Target, an ArnR1-like winged helix-turn-helix domain-containing protein from the TACK group: MPVLRTLLGAHFRILKRLEKAGEDGVVASELIPSREARELVLGMLSSDGLIKRRKKFRGERVFITKKGLILLKSMGEEIVS

Starting antibody Fv: VH: QVQLVQSGAEVKKPGASVKVSCKASGYTFTDYFIHWVRQAPGQGLEWMGYINPFEGATKYNEKFRGKATMTSDTSASTAYMELSSLRSDDTAVYYCARLEGGPSPFAYWGQGTTVTVSS VL: DIVMTQSPSTLSASVGDRVTITCKASQDIDEFLAWYQQKPGKAPKLLISDASSLQSGVPSRFSGSGSGTEFTLTISSLQPDDFATYFCQQYYRSPFTFGQGTKLEIK

The two are predicted to dock like this:
């Protein structure tokens, strides 16, 4: 399970960055530069309802959802305890 | 049916404070940020910042850092903006506004609160 | 900060005229551009989102175009209800900034 924990850690780091971005969101290519990795990771996070993707002519912006914020908050509480 | 209803007009002297309220209805208050926008007489619109009512996090336009303090009361579905150390150039109409979520325009606006600062 | 510059500042026109208002961004904002109408004593009203998407309930004589740094709002046949001030606004990145406004006056 080390690979799965590493993927979850990277996903939470992405969610933390999206939390800090707030209403600005983050340009998807700045978040994950590799196109193939970007589609894989953002696809997984979106299908889990943790992010929302907004595509425009010149690229894509990504935002954390309420579900994503709740997950981040619950993980922070578990770490503290 | 989304509504943002603001508190009434205020007349203040220089050096005082004012706290403007924005009561939200027609949606889940904690799901959307509340933004504040000001309009000085005969001037354009300036974005002041926002509050995330879910967690209380704020972001301020640097111009208003230290002037404005944004808070919310989830039990009352109400956002607040306090302006401190008022000066005559703080005279403006102050709006609360909401996006649809993410980078999007302001689809919903309060009616505005006129704050007049005069000696 | 992304500076939004509108032109003209004031526009005089007659009912039935075609009018065009322009908005220029100091950097590329993709299509993250809105147009608002504001009448005296009232909050701004959203007309156009995403540079060209007409909001529900807004008359079809209003249209928007552009991407990147240059955008236009067009009213194809001016009506009496259209005399107001118009603002563009970018929502590409905070601080979210507005143009200085264009006052559309009856000639």
């Amino acid at each position: 399970m080390p690979v799965l924990r590493t993927l979850l850690g990277a996903h939470f780091r992405i969610l933390k960055r999206l939390e800090k971005a707030g209403e600005d969101g983050v340009v998807a290519s700045e978040l994950i530069p590799s196109r193939e990795a970007r589609e894989l990771v953002l696809g997984m996070l979106s299908s889990d309802g943790l992010i929302k993707r907004r595509k425009k002519f010149r690229g894509e912006r990504v935002f954390i959802t309420k579900k994503g914020l709740i997950l981040l908050k619950s993980m922070g509480e578990e770490i503290v305890s | 049916q989304v509504q943002l209803v603001q508190s009434g007009a205020e007349v203040k002297k220089p050096g005082a404070s004012v706290k403007v309220s924005c009561k939200a209805s027609g949606y889940t208050f904690t799901d959307y940020f509340i933004h504040w926008v000001r309009q000085a007489p005969g001037q354009g619109l300036e974005w002041m910042g926002y509050i995330n009512p879910f967690e209380g996090a704020t972001k301020y336009n640097e111009k208003f850092r230290g002037k404005a303090t944004m808070t919310s009361d989830t039990s009352a579905s109400t956002a607040y903006m306090e302006l401190s150390s008022l000066r005559s150039d703080d005279t403006a109409v102050y709006y609360c506004a909401r996006l649809e979520g993410g980078p999007s325009p302001f689809a919903y606006w309060g009616q505005g609160t006129t704050v007049t600062v005069s000696s | 900060d992304i500076v939004m510059t509108q032109s003209p500042s004031t526009l005089s026109a007659s009912v039935g005229d075609r009018v065009t208002i322009t908005c220029k961004a100091s950097q590329d904002i993709d299509e993250f551009l809105a147009w608002y109408q504001q009448k005296p004593g009232k909050a701004p009203k959203l007309l156009i989102s995403d540079a060209s998407s007409l909001q529900s309930g807004v008359p079809s004589r209003f249209s928007g175009s552009g991407s990147g740094t240059e955008f236009t709002l067009t009213i194809s046949s001016l009506q009496p209800d259209d005399f107001a001030t118009y603002f563009c606004q970018q929502y590409y990145r905070s601080p979210f900034t507005f143009g200085q406004g264009t006052k559309l006056e009856i000639k």

The site comprised an acidic loop (G22, E23, D24), a largely basic stretch of strands and loop from R54 to F63, and a helical patch (K66, L69, I70). Initially VH covered the helix, VL took most of the basic stretch, and both met the acidic loop.

Binder residues are marked VH or VL and numbered sequentially along each chain; unmarked residues belong to the target. All structures and outcomes were predicted by computation, and none was measured. Each design was compared with the template, the best design up to that point.

## Design 1

VH D31P+G102Q replaced a salt-bridge partner of K66 and a glycine whose backbone hydrogen-bonded to E23. The modelled interface deteriorated. The Fv could not be placed reliably, so new contacts were unknown. Lost charge pairing or restricted loop geometry may have contributed.

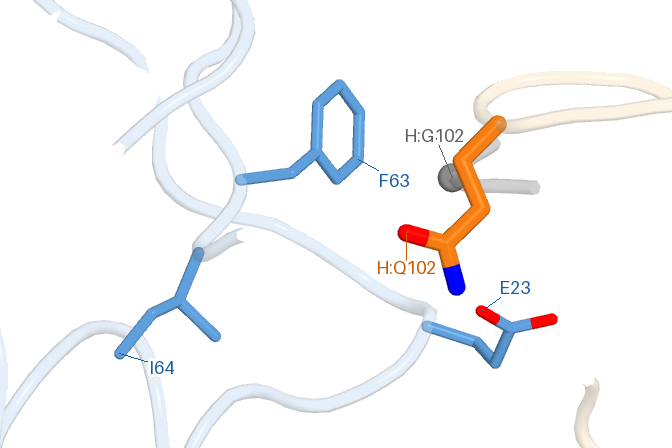
VH G102Q is overlaid on the template's pose, with the old residue gray, the new one orange and target E23, F63 and I64 blue. The close-ups each come from a single predicted structure, whose polar contacts are dashed; the discussion ignores those that don't recur across predictions.

## Design 2

VH T30D+L99K changed a threonine that grazed K66 and a leucine resting against E23. The modelled interface improved greatly, and this became the template. VH D30 formed a salt bridge with K66, VH K99 only brushed E23, and VL F32 lost contact with R54. Both substitutions placed a complementary charge near the target, a plausible benefit that could not be assigned to either alone.

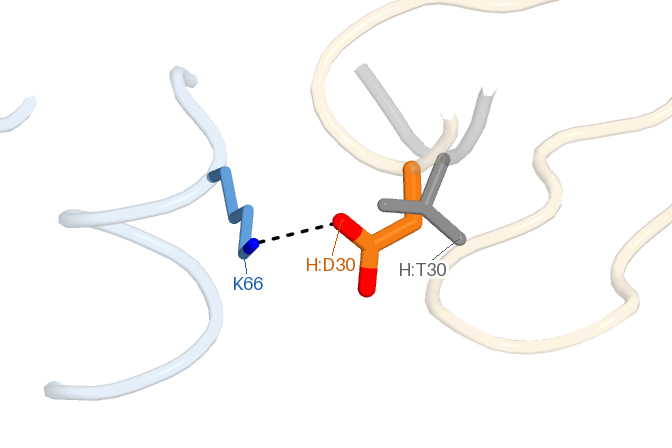
VH T30D is shown beside K66.

## Design 3

VH F33Q removed a ring lying against G22 and E23. The modelled interface deteriorated. The glutamine hydrogen-bonded to E23 and VH Y50 gained a bond to that residue's backbone, but VH H35 lost its own bond to E23. The new polar contacts apparently could not replace a flat ring over the loop.

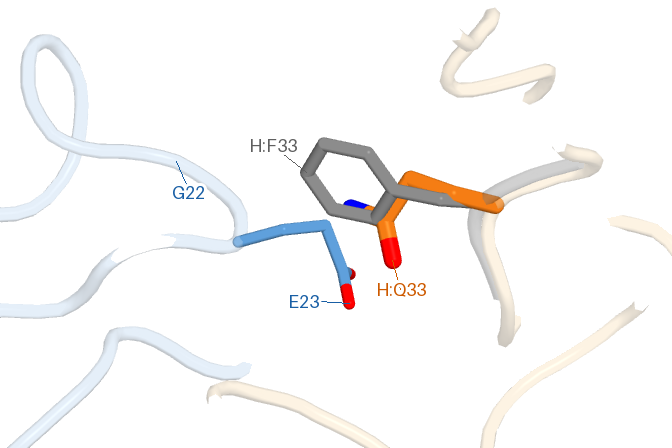
VH F33Q is shown with G22 and E23.

## Design 4

VH S104D put an acid where serine had only just reached R54. This caused the modelled interface to deteriorate, although the aspartate formed a salt bridge with R54, and VH P103 and VL Y92 gained packing. These contacts did not explain the result; stripping water from the carboxylate may have been costly.

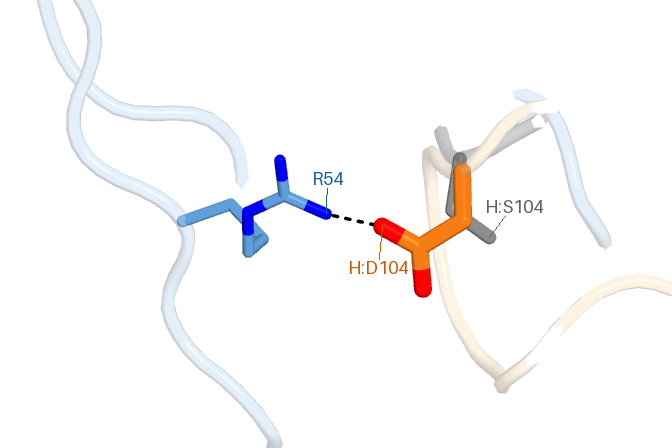
VH S104D appears next to R54.

## Design 5

VH D30W + VL S94N altered the aspartate paired with K66 and a serine hydrogen-bonded to D24 through both backbone and side chain. The modelled interface deteriorated sharply, and no dependable arrangement emerged. Loss of the salt bridge, crowding at D24, or both were possible causes.

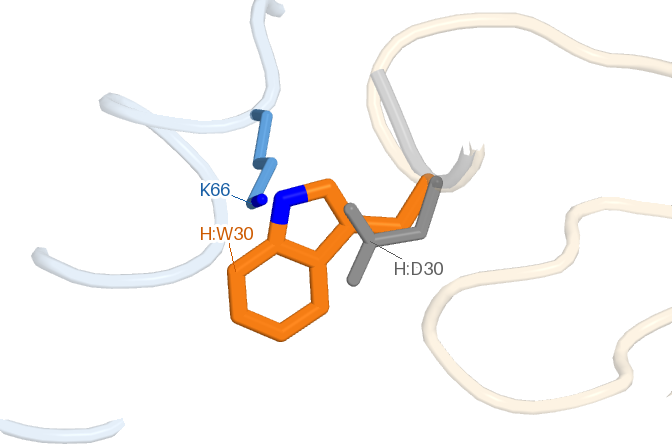
VH D30W is superimposed on the template's pose near K66.

## Design 6

VL Y92R+F96M replaced a tyrosine whose backbone bonded to R61 and a phenylalanine touching D24. A large deterioration of the modelled interface followed, with the Fv's position left uncertain. Arginine may have repelled R61, though the loss of either ring could also have mattered.

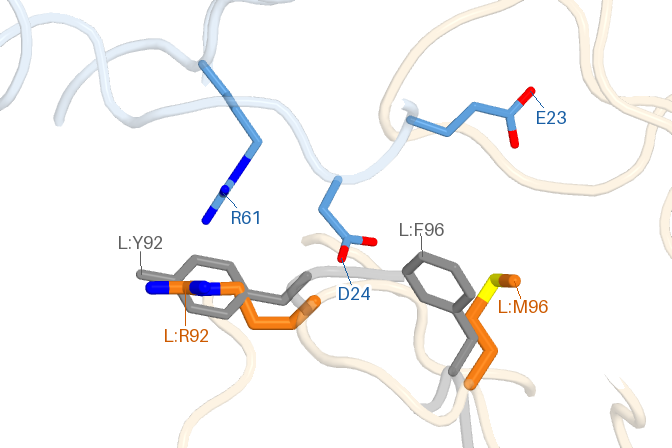
VL Y92R+F96M is shown with E23, D24 and R61.

## Design 7

VH E55T+P103L changed a glutamate that touched L69 near the like-charged E19, and a proline that contacted F63 and made a backbone bond to R54. The modelled interface improved, and both substitutions were carried forward. Threonine still touched L69, while leucine kept the proline's contacts and added packing against R54 and R61. Other gains included a salt bridge from VL E31 to K56. Reduced repulsion, fuller packing, or both probably helped.

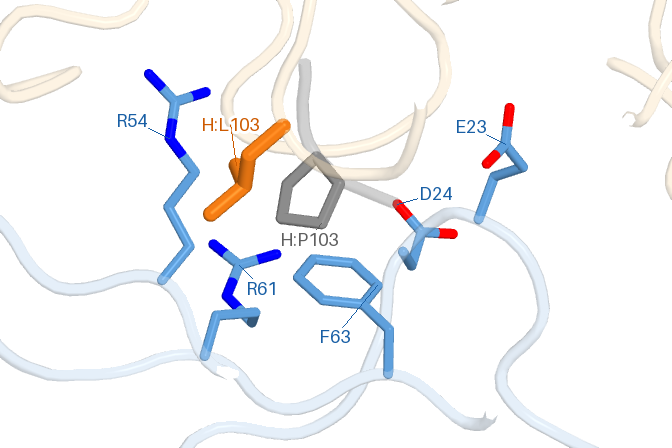
VH P103L is shown among E23, D24, R54, R61 and F63.

## Design 8

VH F54K + VL D30E exchanged the ring covering K66, L69 and I70, and lengthened an aspartate that lay along K56 to R58, bonding to the F57 and R58 backbone. The modelled interface deteriorated severely, leaving no trustworthy pose. Lysine was probably ill suited to a nonpolar patch beside K66, and glutamate may have overshot the backbone bonds.

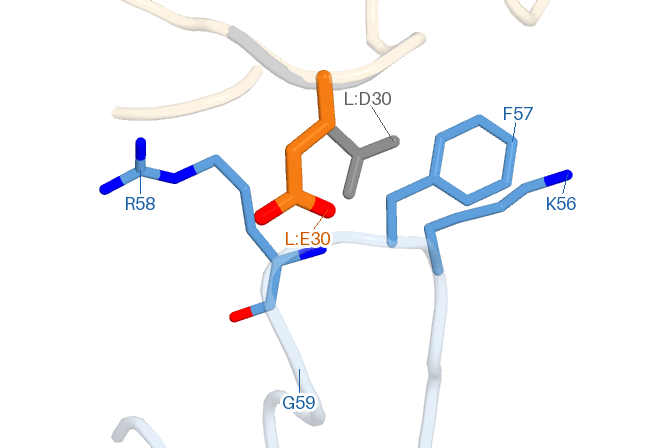
VL D30E is laid onto the template's pose beside K56, F57, R58 and G59.

## Design 9

VH F33Y added a hydroxyl to the ring over G22 and E23. The modelled interface was essentially unchanged, and the template was retained. Tyrosine made the same contacts, while VL Y92 gained packing with R61 and VL F32 lost it with R54. Together with the glutamine result, this suggested that the ring itself mattered.

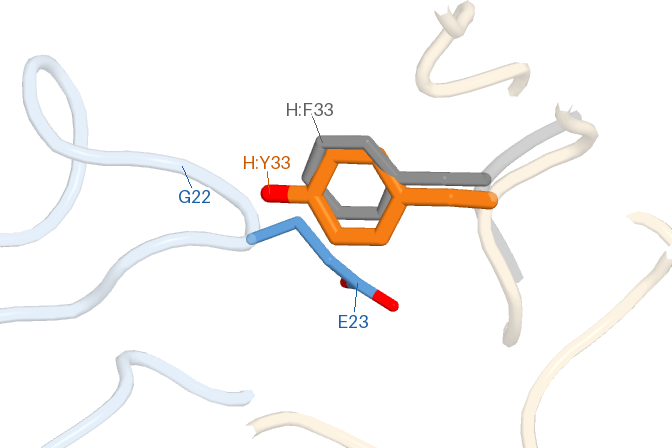
VH F33Y appears with G22 and E23.

## Design 10

VL S94H enlarged the serine hydrogen-bonded to D24. The modelled interface deteriorated markedly. Yet histidine preserved those bonds and pressed against E23 and D24, and VH K99 gained a salt bridge with E23. The contacts offered no clear explanation, although the larger side chain may have strained a tight space.

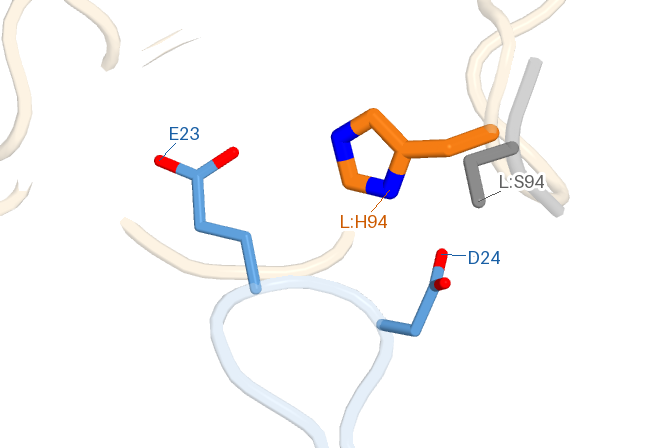
VL S94H is shown beside E23 and D24.

## Design 11

VH F54V + VL D30F replaced the ring on the helical patch and the aspartate holding the F57 and R58 backbone. The result was a steep deterioration of the modelled interface. Valine reached only L69, the new phenylalanine touched only R58, and VL E31 lost its salt bridge with K56. Reduced helix coverage and lost backbone bonds were both plausible causes.

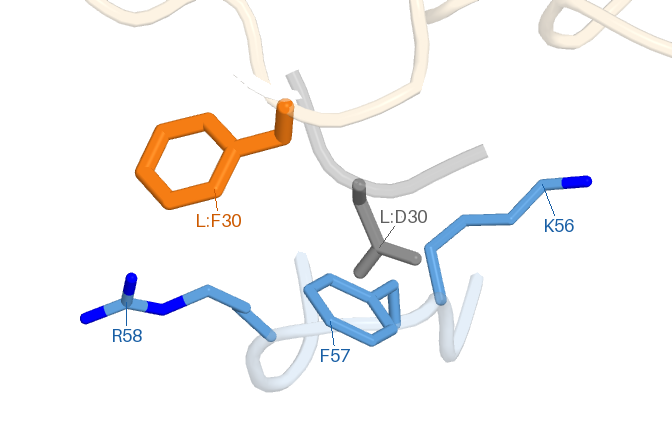
VL D30F is shown with K56, F57 and R58.

## Design 12

VH D30F+F54V changed an acid paired with K66 and the ring spanning K66, L69 and I70. The modelled interface deteriorated greatly. VH F30 lay against K66 without charge pairing, valine touched only L69, and VH T55 lost its L69 contact. Every design lacking VH F54 fared poorly, suggesting a need for its broad surface, though none changed it alone.

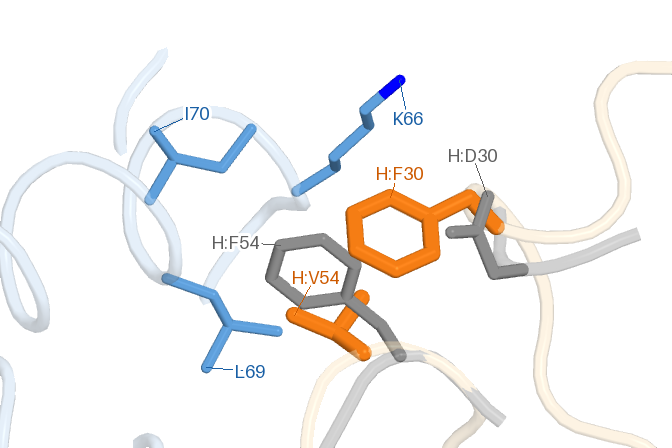
VH D30F+F54V is shown against K66, L69 and I70.

## Design 13

VL F32N put a small amide in place of a ring resting on R54 and K56. The modelled interface improved, making this the template. Asparagine hydrogen-bonded to K56, VH G102 gained a backbone bond to R54, and VH L103 shifted its packing from R54 to K56, adding a backbone bond there. VL D28 and VL D30 lost some packing. The smaller polar residue probably let the basic side chains settle against CDR-H3.

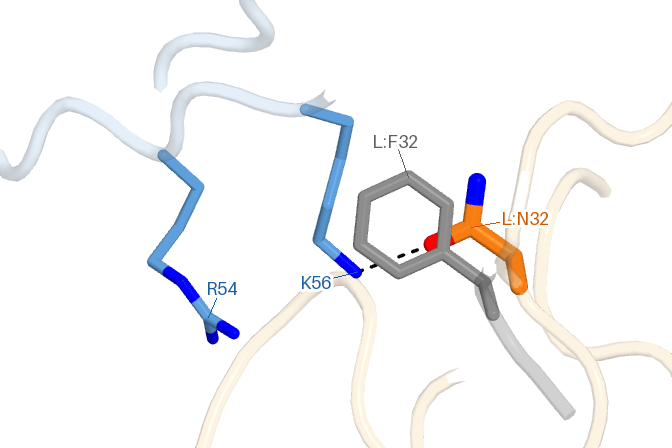
VL F32N appears with R54 and K56.

## Design 14

VH Y50T + VL Y92E replaced tyrosines that met E23 and R61, respectively, through packing and hydrogen bonds. The modelled interface deteriorated. Glutamate kept the backbone bond and formed a salt bridge with R61, but threonine made no lasting contact and VH H35 lost packing against E23. The new charge pair apparently did not offset the lost aromatic contacts.

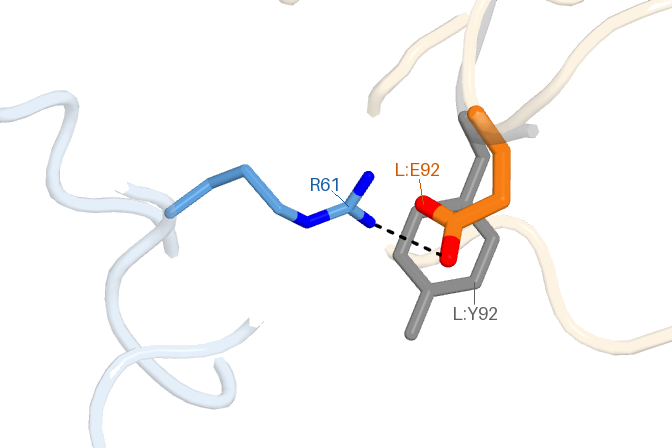
VL Y92E is shown next to R61.

## Design 15

VL E31W+S94N changed a glutamate lying against K56 and F57 and the serine bonded to D24. The modelled interface deteriorated here. Tryptophan touched the same residues, while asparagine kept a side-chain bond to D24 but lost the backbone one. New hydrogen bonds from VH Y50 and VH K59 seemingly did not compensate for that loss or for removing an acid near K56.

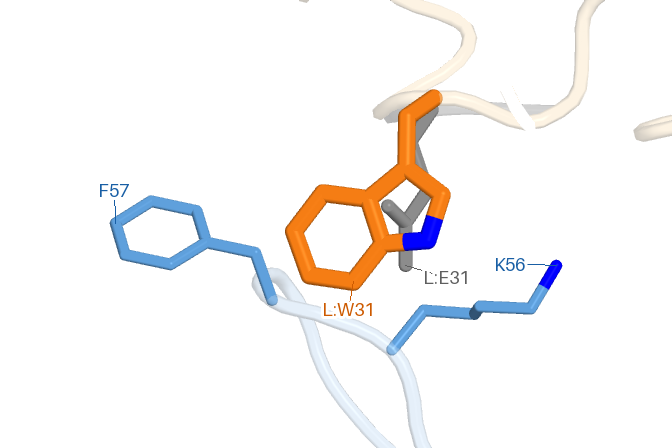
VL E31W is shown with K56 and F57.

## Overall result

Design 13 was the best, with a modelled interface greatly improved over the start. It carried VH T30D+E55T+L99K+P103L and VL F32N.

Final sequence: VH: QVQLVQSGAEVKKPGASVKVSCKASGYTFDDYFIHWVRQAPGQGLEWMGYINPFTGATKYNEKFRGKATMTSDTSASTAYMELSSLRSDDTAVYYCARKEGGLSPFAYWGQGTTVTVSS VL: DIVMTQSPSTLSASVGDRVTITCKASQDIDENLAWYQQKPGKAPKLLISDASSLQSGVPSRFSGSGSGTEFTLTISSLQPDDFATYFCQQYYRSPFTFGQGTKLEIK

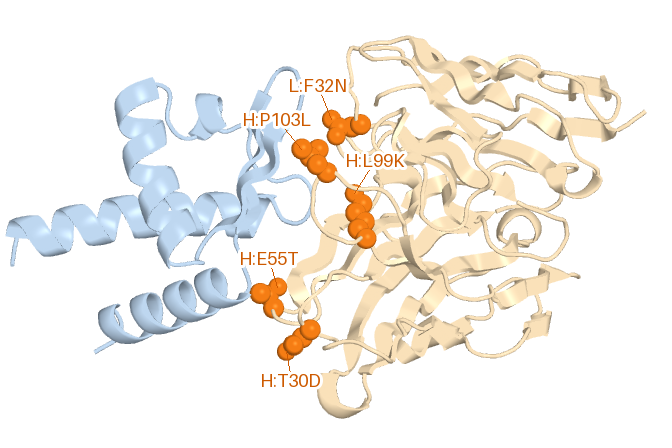
The final complex is shown with the target pale blue, the binder pale orange and side chains that differ from the start as orange spheres.

## What the predictions favored

At the helix, the predictions favored acids at VH 30 and 31 around K66, a broad hydrophobic ring at VH 54 and a neutral residue at VH 55. At the acidic loop, they favored phenylalanine or tyrosine at VH 33, with VH H35, VH Y50 and VH K99 around E23 and a small serine at VL 94 bonded to D24. The basic stretch suited leucine at VH 103, a short acid at VL 30, a small amide at VL 32 and tyrosine at VL 92. Of these preferences, only those at VH 33, VL 32 and VL 94 rested on single substitutions.

The predictions disfavored enlarging VL 94 and removing the rings that covered the helix and acidic loop. An added salt bridge was not sufficient in itself, as the acid at VH 104 showed: complementary charge appeared useful only where the side chain also fitted.